# A Nanobody on a DUF86 Domain Protein, Mutation by Mutation

Target, a DUF86 domain-containing protein from Planctomycetota: MQPETRKFLYDVFQACEGLLEFTEGKNLADYKAELLLRSGVERQLMIIGEALSQAEKIDSNISNTISNIRQIVNLRNVIVHGYSTIENETIWGILQEHVPKLHEQVKILLGK
Starting binder, a nanobody of 112 residues: EVQLVESGGGLVQAGGSLRLSCVASGITIDGSFLAWYRQPPGNERDWVATILGDLTNAADSVKGRFTVSRDNAKNTLYLQMNSLEPEDTATYYCWDYFNGIWGQGTLVTVSS

The two are predicted to dock like this:
Amino acid sequence: MQPETRKFLYDVFQACEGLLEFTEGKNLADYKAELLLRSGVERQLMIIGEALSQAEKIDSNISNTISNIRQIVNLRNVIVHGYSTIENETIWGILQEHVPKLHEQVKILLGK
Amino acid sequence: EVQLVESGGGLVQAGGSLRLSCVASGITIDGSFLAWYRQPPGNERDWVATILGDLTNAADSVKGRFTVSRDNAKNTLYLQMNSLEPEDTATYYCWDYFNGIWGQGTLVTVSS
Repeated sequence: MQPETRKFLYDVFQACEGLLEFTEGKNLADYKAELLLRSGVERQLMIIGEALSQAEKIDSNISNTISNIRQIVNLRNVIVHGYSTIENETIWGILQEHVPKLHEQVKILLGK
Repeated sequence: EVQLVESGGGLVQAGGSLRLSCVASGITIDGSFLAWYRQPPGNERDWVATILGDLTNAADSVKGRFTVSRDNAKNTLYLQMNSLEPEDTATYYCWDYFNGIWGQGTLVTVSS
């Protein structure tokens, strides 16, 4: 793995760690009520999408381990460009199901 | 050009089932971030369900009754609607978050 690919994957790993920390002990009602939490989550999701995009450009083989990489990368574009807001329920679902999976997949690539 | 065409709407009795289809062209369903919305007569469009990669999520009002899925070979998104209620009467639209495109809609009428 090239050093730059490893750096971007580490950025993804750290953002996942942040998301897991931000949402610990929270539920959907908290997410809907707390603007600061939503803003922090959106920022980390944008970081993940950009870092994965950069890592994939250097080493396209990471897509063999990271499921849904194209959807995750393109999620950043929806957040940034704002064709419409993504429902809080959908973001919460991503945080509960998608982020832990990505965290483990990136951990495999970094430590293995 | 990206196009979404809904079908499968119609008149159904309360307690019945219906499956809506959204056929996509100009995009690949497998790589897409898609949702179903509905617009009850005289009201605003409401979110129904979303699919992104492996993640599916649905509004509380339809959770357990409606299931979103896709058929990659037919490039088609589905909404399986079970245990229909008169309150489910609406025009149903599919939405593409990445391209900002709505379908034309398909009318579902649930009679008591």

Both chains are numbered sequentially, so the nanobody numbers follow no antibody scheme. No binding was measured: the structures and the effects on affinity are all computational predictions.

The modelled site on the target combined two helical stretches, Gln71 to Val78 and Glu89 to His98, with the loop from Tyr83 to Glu87. Leu75, Val78, Ile86 and Ile94 gave it a greasy character, while Glu87, Glu89, Gln71 and Asn74 offered polar partners.

In the starting model, the binder's Phe33 (CDR1) lay against Leu75, Val78, Ile86 and Thr90 of the target. From CDR2, Leu52 met Gln71 and Ile94, Leu55 met Gly93 and Ile94, and Asn57 met Glu89. From CDR3, Tyr97 and Phe98 both covered Val78. Framework residues Tyr37 and Trp47 reached Glu87 and Glu89. Each mutant below was compared with the incumbent, the best design up to that point.

## 1. N57T

Change: N57T, in CDR2. Predicted effect on the binder's hold on the target: tighter, by a plain margin. Asn57 had hydrogen-bonded to the backbone of the target's Glu89 and rested against that residue. Thr57 turned to the target's Thr90 instead, with both a hydrogen bond and side-chain contact. Threonine's methyl group probably suited this spot better than a fully polar amide. The mutant became the incumbent.

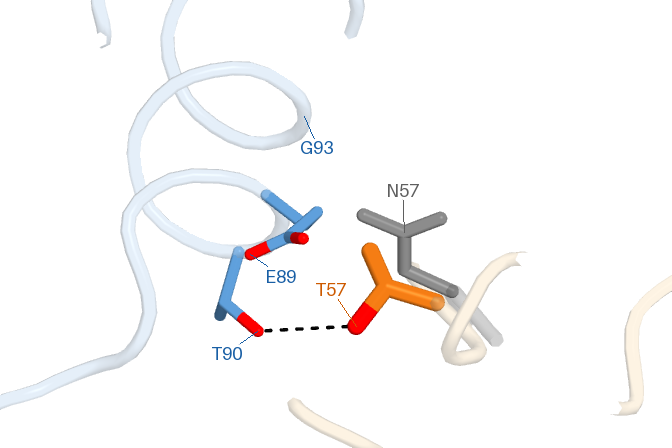
Close-up of N57T, with the old side chain in gray, the new one in orange and target residues Glu89, Thr90 and Gly93 in blue. In every panel, a dashed line is a polar contact in that particular model; the text goes by what most predictions agree on, which may be fewer bonds.

## 2. G31D

As a result of G31D, in CDR1, predicted affinity toward the target was neither gained nor lost. Gly31 had made only slight contact with the target's Gln71. Asp31 grazed Arg70 as well, but formed no salt bridge with it in the model. With so little contact before or after, a flat result is unsurprising. The incumbent stayed.

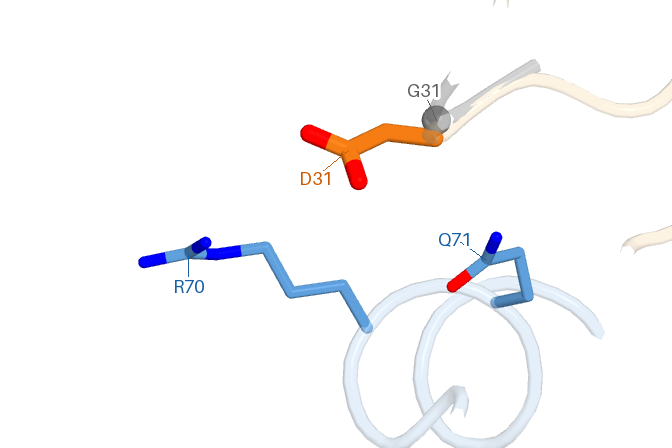
Close-up of G31D, with target residues Arg70 and Gln71.

## 3. G31P

Against the incumbent, the G31P mutant tied on predicted affinity. Pro31 gained a hydrogen bond from its backbone to the target's Asn74. Elsewhere, the binder's Thr50 hydrogen-bonded to Glu87 and Tyr97 leaned on Ile86 and Glu87, while Phe98 lost its contact with Asn74. The contacts alone do not explain why these apparent gains counted for so little. The incumbent was kept.

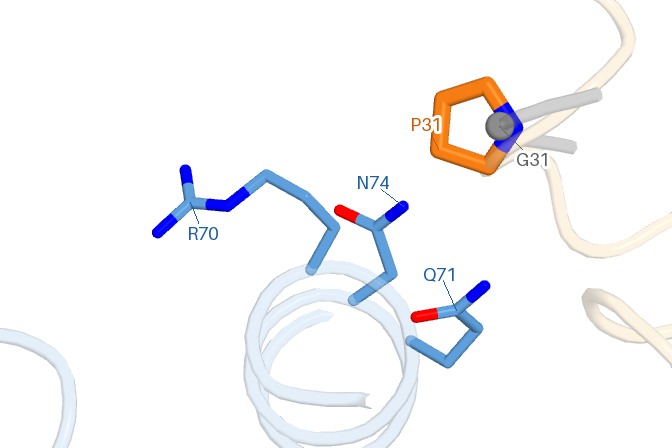
Close-up of G31P, with target residues Arg70, Gln71 and Asn74.

## 4. Y97D

Y97D, in CDR3, was predicted to impair binding, and the loss was large. Tyr97 had set its aromatic ring against the target's Val78. Asp97 still touched Val78 and added hydrogen bonds to Tyr83 and Ser84, yet these did not rescue the mutant. A small, charged side chain is likely a poor substitute for a broad ring beside valine. The incumbent remained in place.

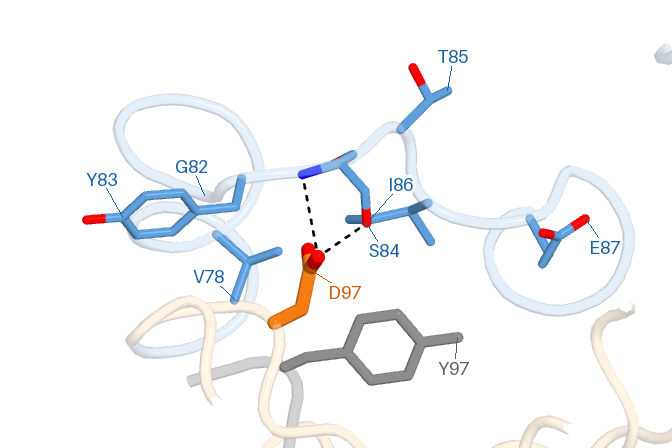
Close-up of Y97D, with target residues Val78 and Gly82 through Glu87.

## 5. D30S

In silico, D30S, in CDR1, did not alter affinity for the target. Asp30 had only brushed the target's Gln71; Ser30 made a hydrogen bond to it through its backbone. Because that bond does not come from the side chain, position 30 probably has little need for a particular one. The incumbent was unchanged.

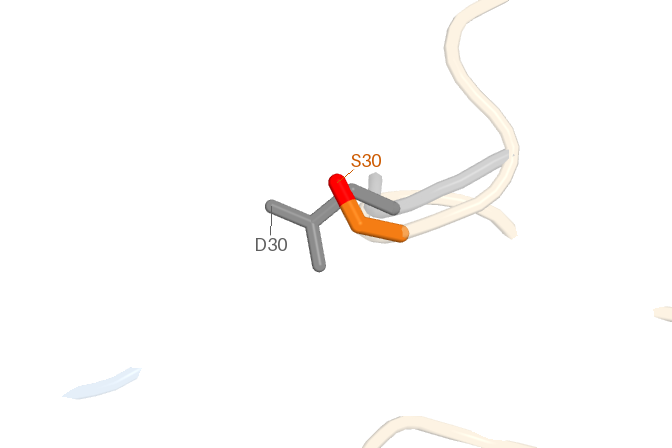
Close-up of D30S, where no target residue is close enough to be drawn.

## 6. N99H

Modeling suggested that, upon N99H, in CDR3, the binder retained its affinity for the target. Asn99 had skimmed the target's Tyr83, and His99 did the same. The larger, aromatic imidazole found no firm contact there, which probably accounts for the lack of effect. The mutant was not carried forward.

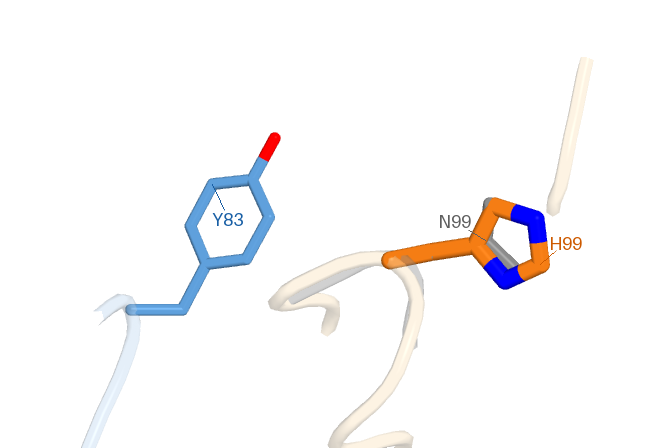
Close-up of N99H, with target residue Tyr83.

## 7. T57S

Change: T57S, at the CDR2 position already altered in the incumbent. Predicted effect on the binder's hold on the target: much looser. Ser57 kept the hydrogen bond to the target's Thr90, but its side-chain contact moved from Thr90 to Glu89. Serine is threonine without the methyl, so that small nonpolar group probably matters here, although the size of the drop is more than the contacts explain. Thr57 stayed.

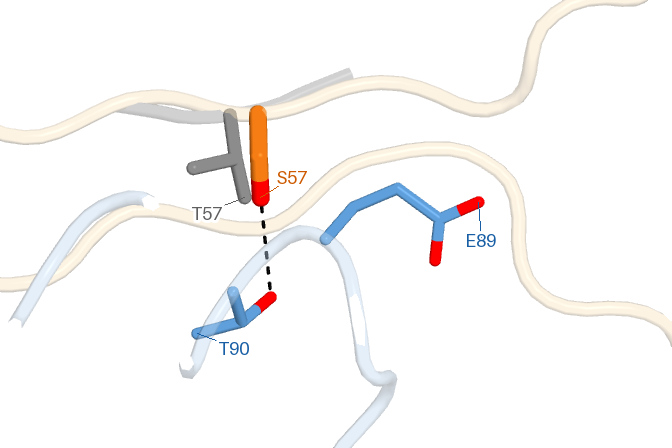
Close-up of T57S, with target residues Glu89 and Thr90.

## 8. F98Y

As a result of F98Y, in CDR3, predicted affinity toward the target was lost, by a plain margin. Phe98 had touched Gln71, Asn74 and Val78 of the target; Tyr98 kept Asn74 and Val78 but not Gln71. The mutation adds just one hydroxyl, and no hydrogen bond from it appeared in the model. Burying that polar group without a partner is a likely cost. Phe98 was retained.

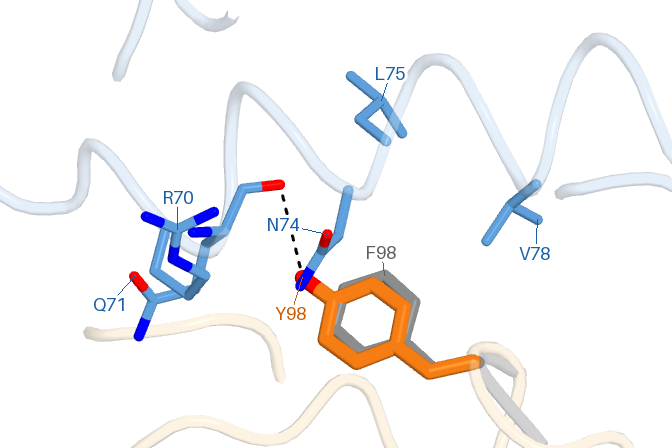
Close-up of F98Y, with target residues Arg70, Gln71, Asn74, Leu75 and Val78.

## 9. L55N

Against the incumbent, the L55N mutant lost heavily on predicted affinity. In CDR2, Leu55 had nestled among Gly93, Ile94 and His98 of the target. Asn55 held on to Gly93 and His98 but let go of Ile94, while the backbone of the binder's Leu52 gained a hydrogen bond to His98. A polar amide probably cannot replace leucine's greasy contact with isoleucine. The incumbent stood.

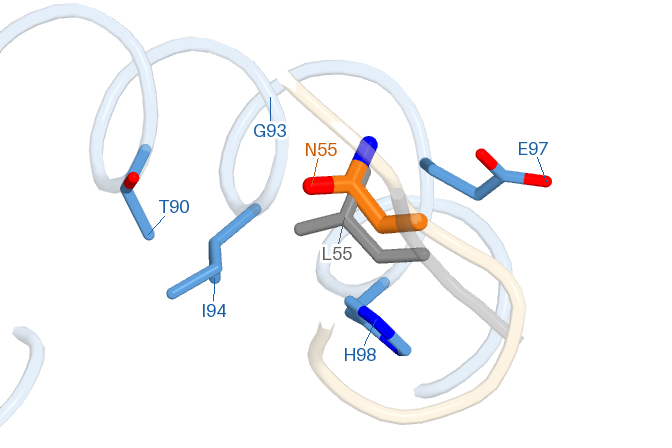
Close-up of L55N, with target residues Thr90, Gly93, Ile94, Glu97 and His98.

## 10. F98L

F98L, in CDR3, was predicted to strengthen binding, by a plain margin. Leu98 stayed against the target's Asn74 and Val78 and gave up Gln71, the same contact that F98Y had lost, so that loss cannot by itself decide the result. Elsewhere, the backbone of Gly31 bonded to Asn74, and Asp54 hydrogen-bonded to His98. A compact, wholly nonpolar side chain seems to suit this spot. The mutant became the new incumbent.

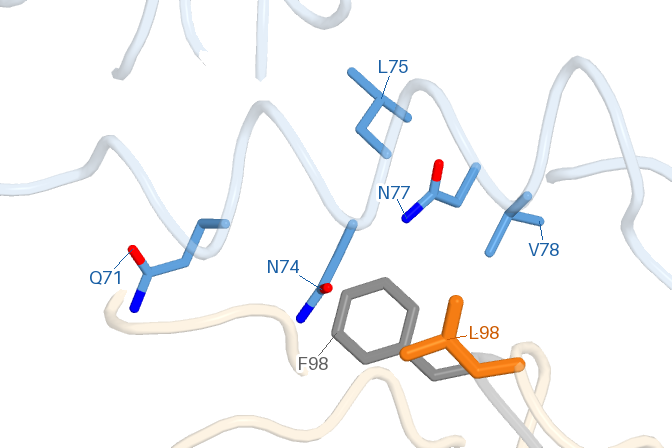
Close-up of F98L, with target residues Gln71, Asn74, Leu75, Asn77 and Val78.

## 11. W95Q

In silico, W95Q, in CDR3, lowered affinity for the target, by a plain margin. Trp95 had both hydrogen-bonded to the target's Ser84 and lain against it. Gln95 kept the bond but not the packing. Nearby, Tyr97 picked up contacts with Tyr83 and Ser84, while Leu52 lost Ile94 and Leu98 traded Asn74 for Asn77. The missing aromatic surface is the likeliest cause. Trp95 was kept.

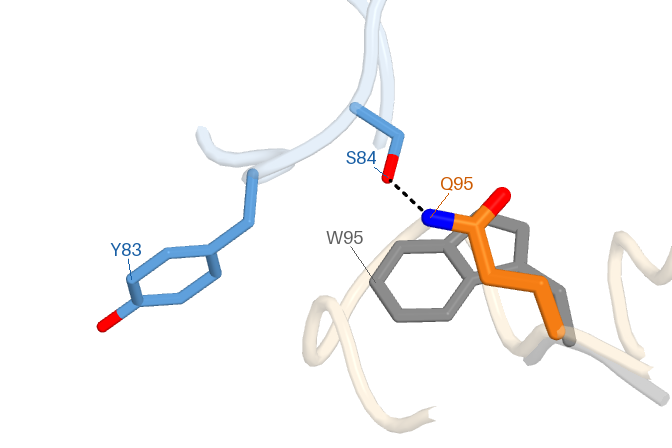
Close-up of W95Q, with target residues Tyr83 and Ser84.

## 12. L52P

Modeling suggested that, upon L52P, in CDR2, the binder lost affinity for the target, by a plain margin. Leu52 had covered Gln71 and Ile94. Pro52 touched Thr90 and Ile94, and its backbone bonded to His98. Around it, Asp54 lost its hydrogen bond to His98 and Leu55 its contact with Gly93, while several CDR1 residues shifted onto Asn74. Proline's rigid ring probably disturbed the loop, though contacts were both won and lost. The incumbent remained.

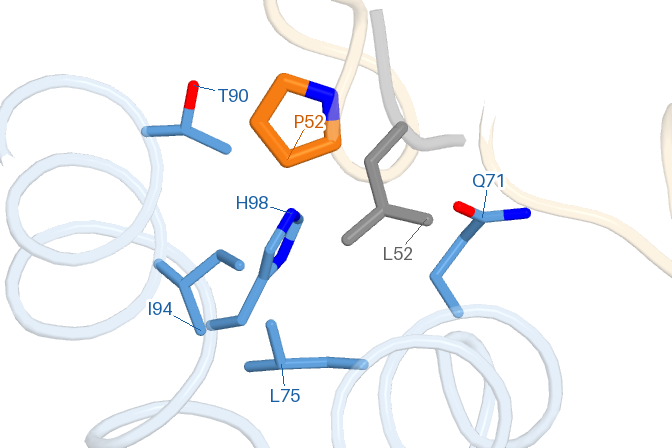
Close-up of L52P, with target residues Gln71, Leu75, Thr90, Ile94 and His98.

## 13. G100V

Change: G100V, in CDR3. Predicted effect on the binder's hold on the target: neither tighter nor looser. Gly100 had scarcely met the target's Tyr83, whereas Val100 lay firmly against it. At the same time, the binder's Trp95 lost its hydrogen bond to Ser84. The new nonpolar contact may simply have offset the lost bond. The incumbent was not replaced.

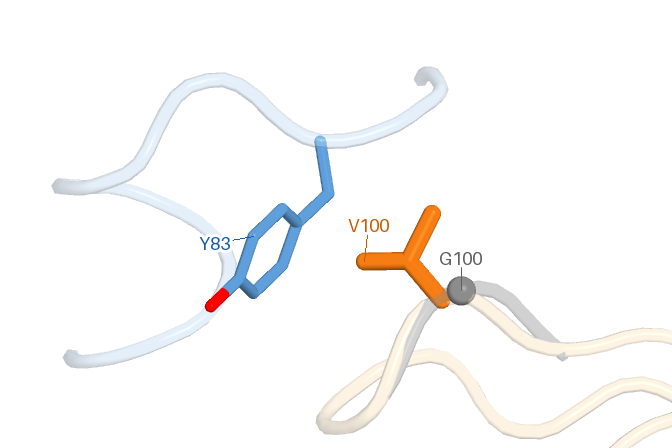
Close-up of G100V, with target residue Tyr83.

## 14. L52W

As a result of L52W, in CDR2, predicted affinity toward the target was gained, by a plain margin. Where Leu52 had reached Gln71 and Ile94, Trp52 spread over Gln71, Ile72, Leu75, Ile94 and His98 and hydrogen-bonded to the backbone of Gln71. Its large aromatic surface probably made fuller use of this mostly greasy patch. The mutant became the incumbent.

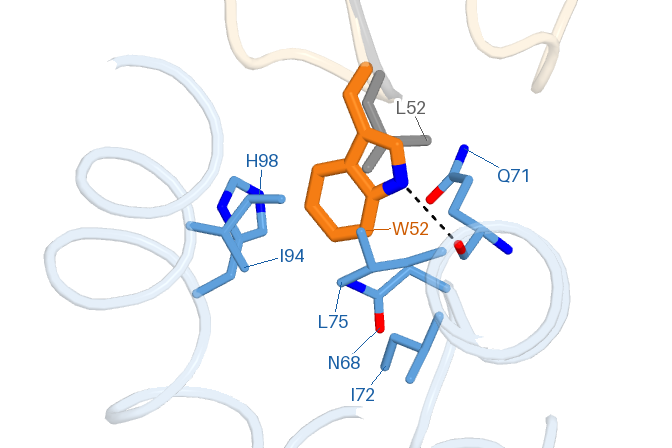
Close-up of L52W, with target residues Asn68, Gln71, Ile72, Leu75, Ile94 and His98.

## 15. G31D

Against the new incumbent, the G31D mutant tied on predicted affinity, as it had in the earlier background. This time Asp31 did form a salt bridge with the target's Arg70, and its backbone bonded to Asn74. Trp95 also rested on Ser84. Stripping water from two charges may have cost about what their pairing returned. Gly31 stayed.

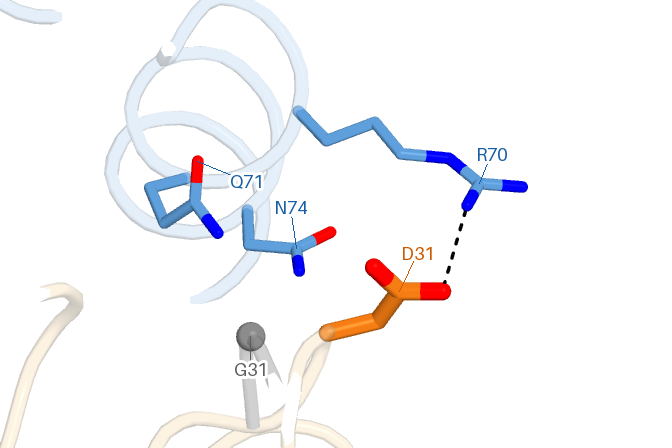
Close-up of G31D in the later background, with target residues Arg70, Gln71 and Asn74.

## 16. S32A

S32A, in CDR1, was predicted to make no difference to binding. Neither Ser32 nor Ala32 held a steady contact with the target, so removing the hydroxyl probably took nothing from the modelled interface. The incumbent was left as it was.

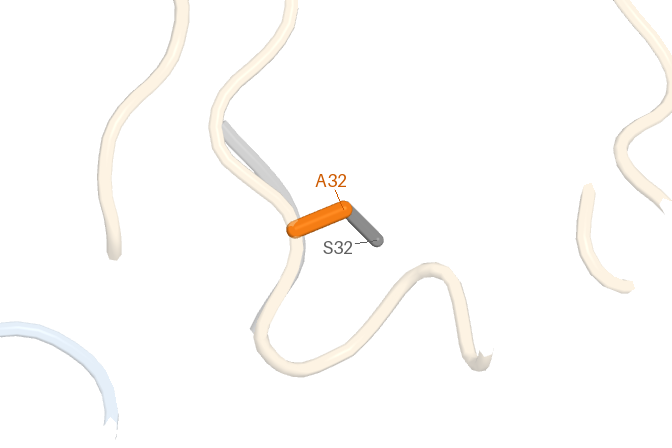
Close-up of S32A, where no target residue is close enough to be drawn.

## The final design

The best design overall was the L52W mutant, which carries N57T + F98L + L52W relative to the start. Its predicted affinity was far better than the starting binder's, and its interface was modelled with confidence.

Final binder: EVQLVESGGGLVQAGGSLRLSCVASGITIDGSFLAWYRQPPGNERDWVATIWGDLTTAADSVKGRFTVSRDNAKNTLYLQMNSLEPEDTATYYCWDYLNGIWGQGTLVTVSS

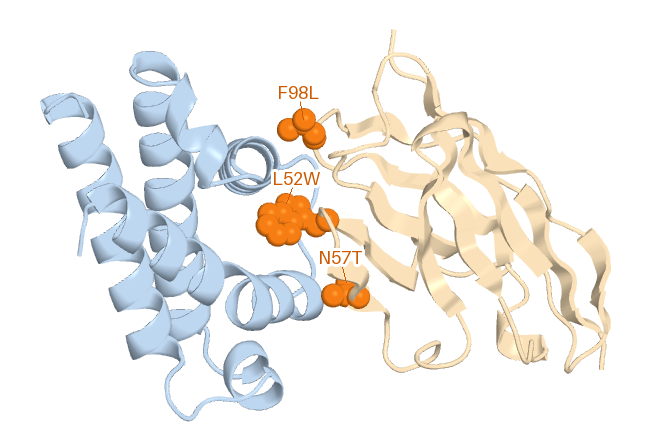
The whole final complex, with the target in pale blue, the binder in pale orange and the side chains that differ from the start as orange spheres.

## What this target wants from a binder

The predictions favor a binder that covers the target's greasy helical surface with well-fitted nonpolar side chains and adds a few hydrogen bonds at its polar residues. In CDR2, position 52 favored a broad aromatic: tryptophan outdid leucine, and proline did worse. Position 55 favored leucine against Gly93 and Ile94, and asparagine there was costly. Position 57 favored threonine, which pairs a hydrogen bond to Thr90 with a methyl group; both asparagine and serine fell short.

In CDR3, position 98 favored compact, nonpolar leucine over phenylalanine, with tyrosine worse still. Position 97 favored tyrosine over aspartate beside Val78, and position 95 favored tryptophan over glutamine near Ser84. Phe33, Tyr37, Trp47 and Thr50 also contact the target in the final model, but they were never varied, so their importance is only inferred.

Positions 30, 31, 32, 99 and 100 tolerated the changes tried, and even a new salt bridge to Arg70 brought no predicted gain. The predictions advise against trading nonpolar or aromatic surface for polar or charged groups at the core positions, even when new hydrogen bonds appear in exchange. A longer list of contacts did not reliably mean a better predicted binder.